Engineer: The target is the Sm domain of the Ataxin-2 homolog from Drosophila pseudoobscura pseudoobscura: FFMHSATALVGSVVEVVLRSGNIYEGVFRTFSGNFDIALELPACIKSKNLPEEGKVPKHIIFPADTVVKIVAKDFD

The starting design is a 69-residue minibinder: DDSAGKRTRWVIEVYRNKEDGSRELLARIEVTIYRDKNGNLVVEPEVVYRKSPKIVQAIIDALLSLAQQ

How does it sit?

Analyst: Every structure and outcome here is a computed prediction, with no laboratory measurement behind it. The binder's first strand pairs with a target strand, its V11, E13 and Y15 making backbone hydrogen bonds to target V68, I70 and A72. Binder W10 lies in a hydrophobic patch that includes target F31, F35 and I70. From the binder's helix, L63 and L66 cover target F31 and F35, while I55 meets target F75.

Engineer: Binder A58, in the helix, only grazes target S5. How would A58Y change engagement with the target?

Analyst: It is predicted to weaken engagement, so the starting design stays. No reliable placement emerges, leaving no contacts to inspect. Perhaps this spot cannot accommodate a ring tipped with a hydroxyl.

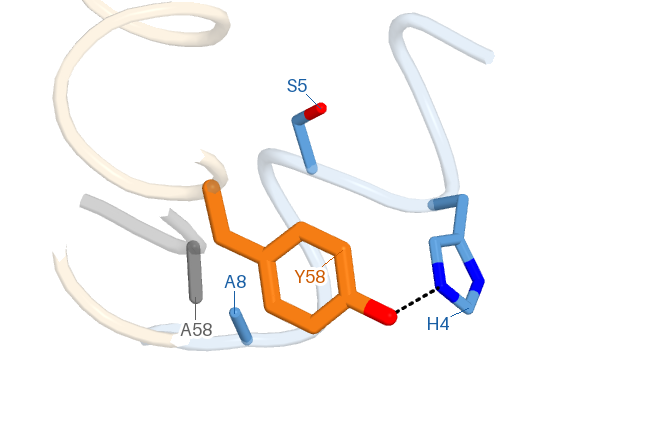
Binder A58Y, with the old side chain gray, the new one orange, and target H4, S5 and A8 blue. Only one of the repeated predictions is pictured each time, with dashes for its possible hydrogen bonds; the text follows the consensus of the predictions, so the two can differ.

Engineer: Binder V11 rests against target K69, second-strand I33 against target F35, and L66 against target F31 and F35. Does the V11I, I33V, L66V variant improve binding?

Analyst: No, predicted binding is neither better nor worse, and it is set aside. All three positions keep their partners, as might be expected when one aliphatic side chain replaces another.

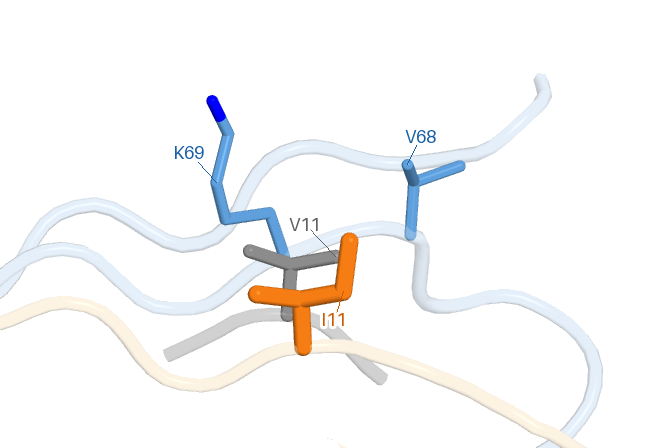
Binder V11I beside target V68 and K69.

Engineer: Besides pairing through its backbone, binder E13 forms a salt bridge with target K69. Binder I33 touches target F35. What happens to binding with E13D and I33S?

Analyst: The prediction is that it goes down, so neither is kept. The binder has no dependable pose. The shorter aspartate may reach the lysine poorly, and serine offers a phenylalanine little nonpolar surface, but either could be responsible.

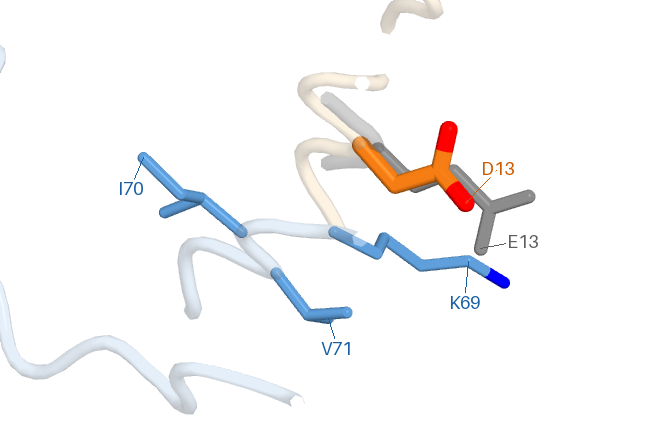
Binder E13D with target K69, I70 and V71.

Engineer: Binder V11 lies against target K69, and L41, on the third strand, against target F35. Should I expect V11I with L41Q to leave binding intact, or change it?

Analyst: Expect a change for the better, making this the running best. I11 keeps the strand pairing, Q41 still touches target F35, and binder N17 gains a hydrogen bond to target D74. Glutamine may suit the rim of a hydrophobic patch, offering carbons for packing and a polar tip, though neither substitution is tested alone.

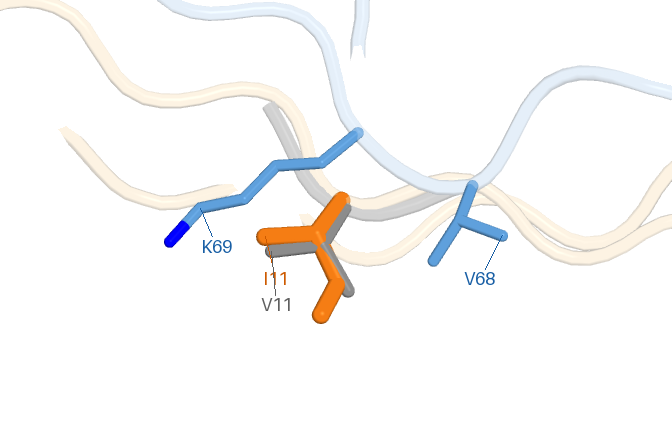
Binder V11I next to target V68 and K69.

Engineer: In that design, binder A58 brushes target S5, A6 and A8. Does A58F hurt binding?

Analyst: No, modelled binding is essentially unchanged, and alanine stays. The ring contacts target S5, A8, L9 and F75, but the binder's first strand loses packing on target F31, I70 and A72. The gains and losses may cancel.

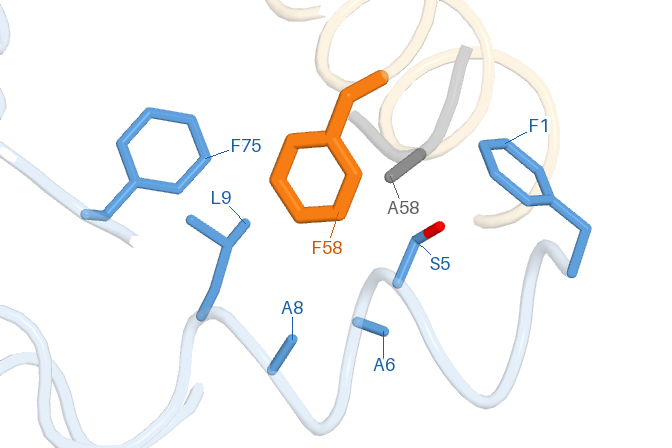
Binder A58F among target S5, A6, A8, L9 and F75.

Engineer: Binder I55, in the helix, leans on target F75. Is binding preserved, improved, or reduced following I55L?

Analyst: Improved, in the prediction, so L55 joins the running best. It still meets target F75, and binder Y15 now reaches target K73. Leucine generally favors helices more than beta-branched isoleucine does, which may explain the gain.

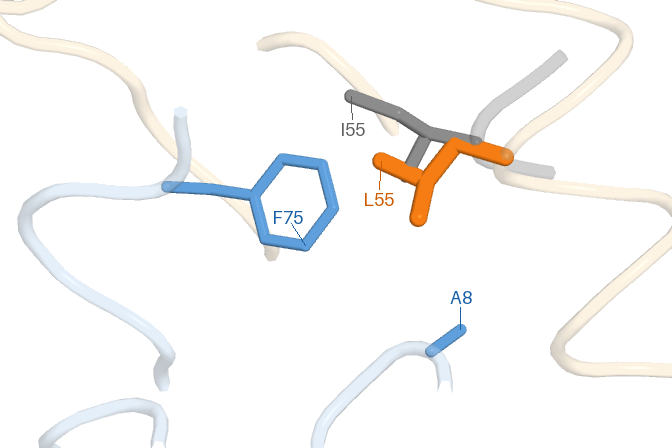
Binder I55L near target A8 and F75.

Engineer: Binder E13 has its salt bridge to target K69. In the helix, D61 has no lasting partner, while L63 covers target F31 and F35. How would E13M, D61N and L63Y change engagement?

Analyst: They greatly weaken predicted engagement and are dropped. No trustworthy pose remains. Methionine cannot form the salt bridge, and tyrosine may crowd the aromatic patch, but the blame cannot be assigned to one substitution.

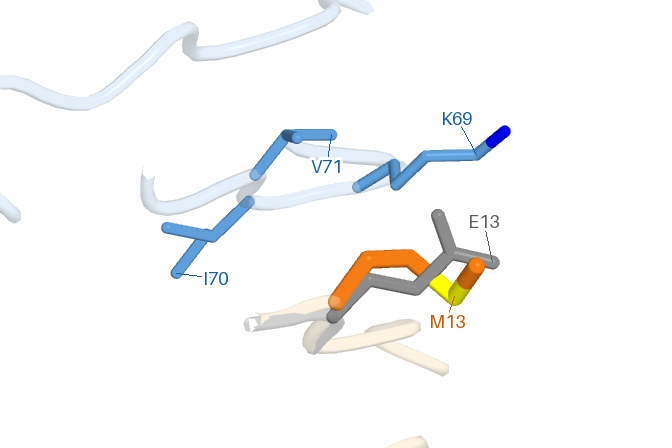
Binder E13M with target K69, I70 and V71.

Engineer: Binder W10 contacts target F31, F35, I37, A64, V67 and I70, and hydrogen-bonds to the backbone of A64. Is W10F an improvement?

Analyst: Yes, a slight predicted improvement, and it is carried forward. F10 sits against target F31, V67, V68 and I70, without the hydrogen bond. Binder K6 gains a salt bridge to target D65, and binder T8 meets target A64 and D65. The smaller ring may let this end of the strand settle differently.

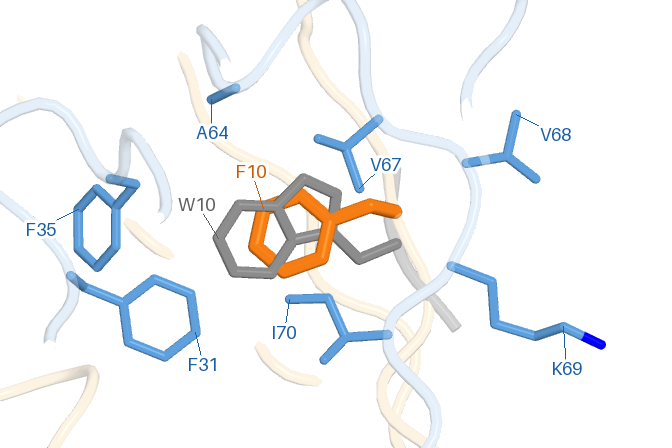
Binder W10F among target F31, F35, A64, V67, V68 and I70.

Engineer: Binder K6, in a loop, now pairs with target D65. First-strand N17 hydrogen-bonds to target D74, and helical A62 skims target A6. What happens to binding with K6P, N17R and A62T?

Analyst: It is expected to rise slightly, and all three enter the running best. P6 gives up its salt bridge, but binder R17 and R23 both form one with target D74. Binder T62 hydrogen-bonds to the backbone of target S5 and T7. Together, these polar gains plausibly outweigh the loss.

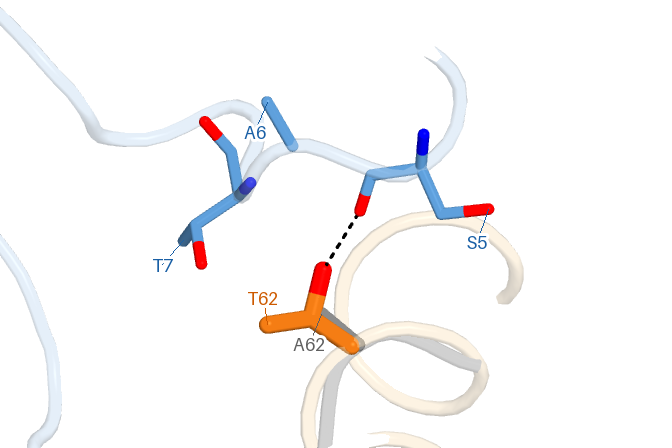
Binder A62T beside target S5, A6 and T7.

Engineer: Binder T8, on the first strand, touches target A64 and D65. Its loop residue E19 and third-strand V48 make no consistent contact. Should I expect T8I, E19K and V48T to change binding?

Analyst: Expect them to leave it intact, so the running best stands. I8 keeps the same partners, and K19 and T48 remain off the interface, which may be why little changes. Binder L66 and Q69 pick up target H4 without evident benefit.

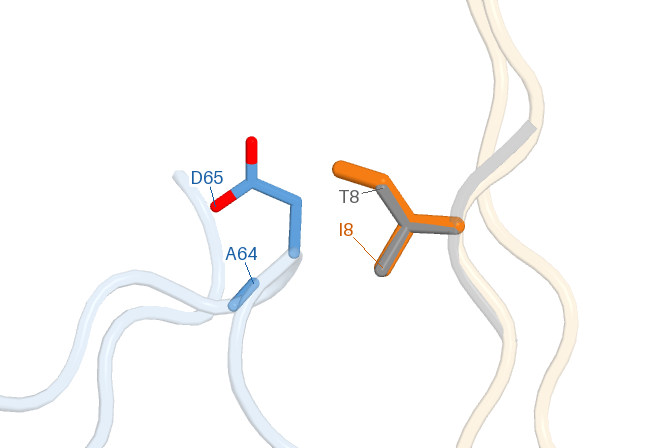
Binder T8I against target A64 and D65.

Engineer: Binder R17 has the salt bridge to target D74, and T62 bonds to the backbone of target S5 and T7. Do R17K and T62S hurt binding?

Analyst: No, computed binding is about the same, and they are not adopted. S62 bonds to the backbone of target A6 and T7, so a hydroxyl may suffice there. K17 still touches target D74, but both salt bridges to it disappear, suggesting they are dispensable or offset by new helix contacts with target F2 and S5.

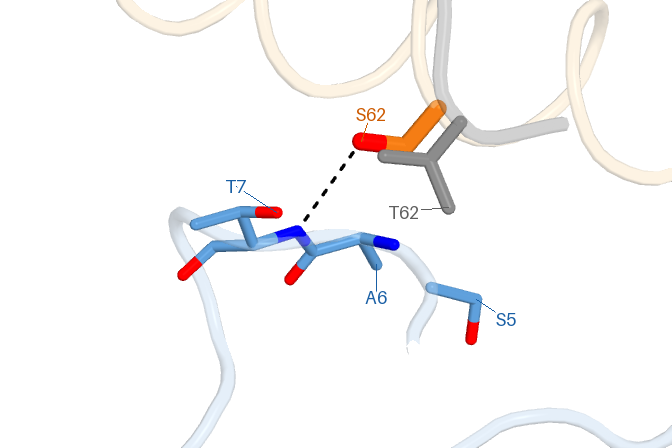
Binder T62S beside target S5, A6 and T7.

Engineer: Binder V14, on the first strand, contacts target A72 and F75, while second-strand A27 has no regular partner. Is binding preserved, improved, or reduced following V14I and A27V?

Analyst: Preserved, as modelled, and the running best is unchanged. I14 additionally reaches target L9, and V27 stays out of contact. Binder L63 loses target F31, possibly offsetting the added packing.

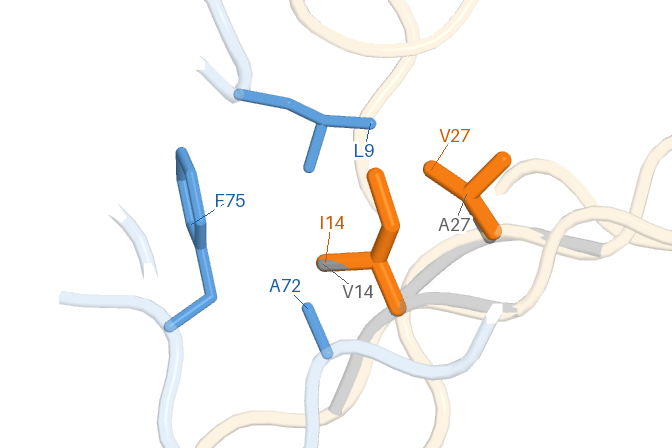
Binder V14I and A27V, with target L9, A72 and F75.

Engineer: Binder I11 pairs with the target strand and rests on target K69. Farther along, binder R16 grazes target K73 and F75, and third-strand V43 touches target F35. How would I11W, R16D and V43F change engagement?

Analyst: They weaken it in the prediction and are discarded. W11 keeps the pairing, and D16 remains peripheral. F43 reaches target F31 while binder F10 loses it, and binder E13 loses packing on target K69 and V71. The larger rings may displace their neighbors, and aspartate may be unwelcome near target D74.

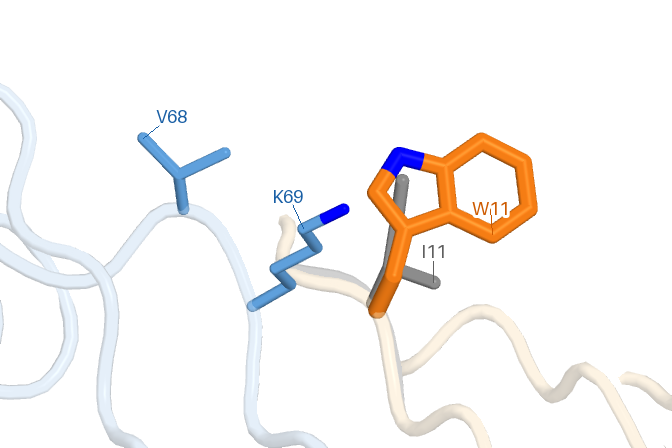
Binder I11W beside target V68 and K69.

Engineer: Binder T8 touches target A64 and D65, V14 touches target A72 and F75, and L66 touches target F31 and F35. Does combining T8I, V14I and L66V improve binding?

Analyst: Yes, the prediction improves slightly, and all three are kept. They retain their partners, with I14 adding target L9 and V66 adding target G33. Each appeared earlier in a neutral variant with other companions, so the benefit may depend on small packing gains adding up.

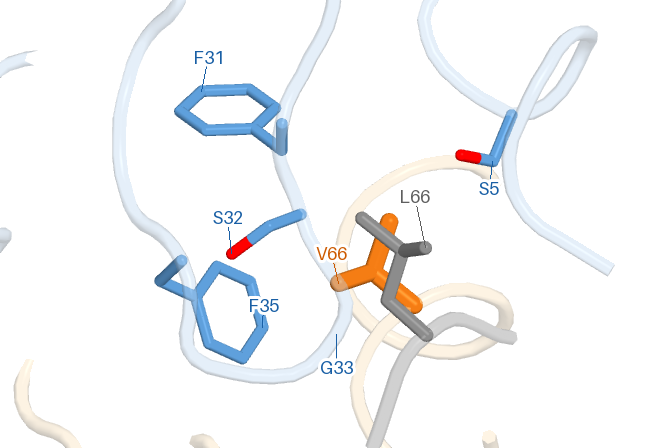
Binder L66V near target F31, S32, G33 and F35.

Engineer: Which design is best overall?

Analyst: That last variant, which carries K6P, T8I, W10F, V11I, V14I, N17R, L41Q, I55L, A62T and L66V. It has a confidently modelled interface and is predicted to bind far better than the start: DDSAGPRIRFIIEIYRRKEDGSRELLARIEVTIYRDKNGNQVVEPEVVYRKSPKLVQAIIDTLLSVAQQ

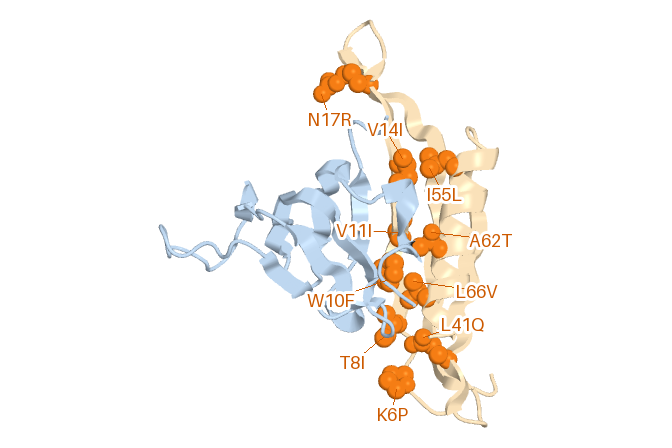
The final complex, with the target pale blue, the binder pale orange, and side chains that differ from the start as orange spheres.

Engineer: What does this target want from a binder?

Analyst: The predictions favor a strand that pairs with target V68, I70 and A72 through binder positions 11, 13 and 15, with glutamate at 13 facing target K69. Around target F31 and F35, they favor phenylalanine at binder position 10 and aliphatic side chains at 33, 43, 63 and 66, with glutamine accepted at 41. Target F75 suits leucine at binder position 55 and an aliphatic residue at 14. A hydroxyl at binder position 62 and a basic residue at 17 fit the polar edges, although salt bridges to target D74 appear optional.

The predictions disfavor tyrosine at binder position 58. They also disfavor variants that replace binder E13 while putting serine at 33 or tyrosine at 63, and one that combines large rings at 11 and 43 with aspartate at 16. Those warnings apply to the combinations, since their individual substitutions are never isolated.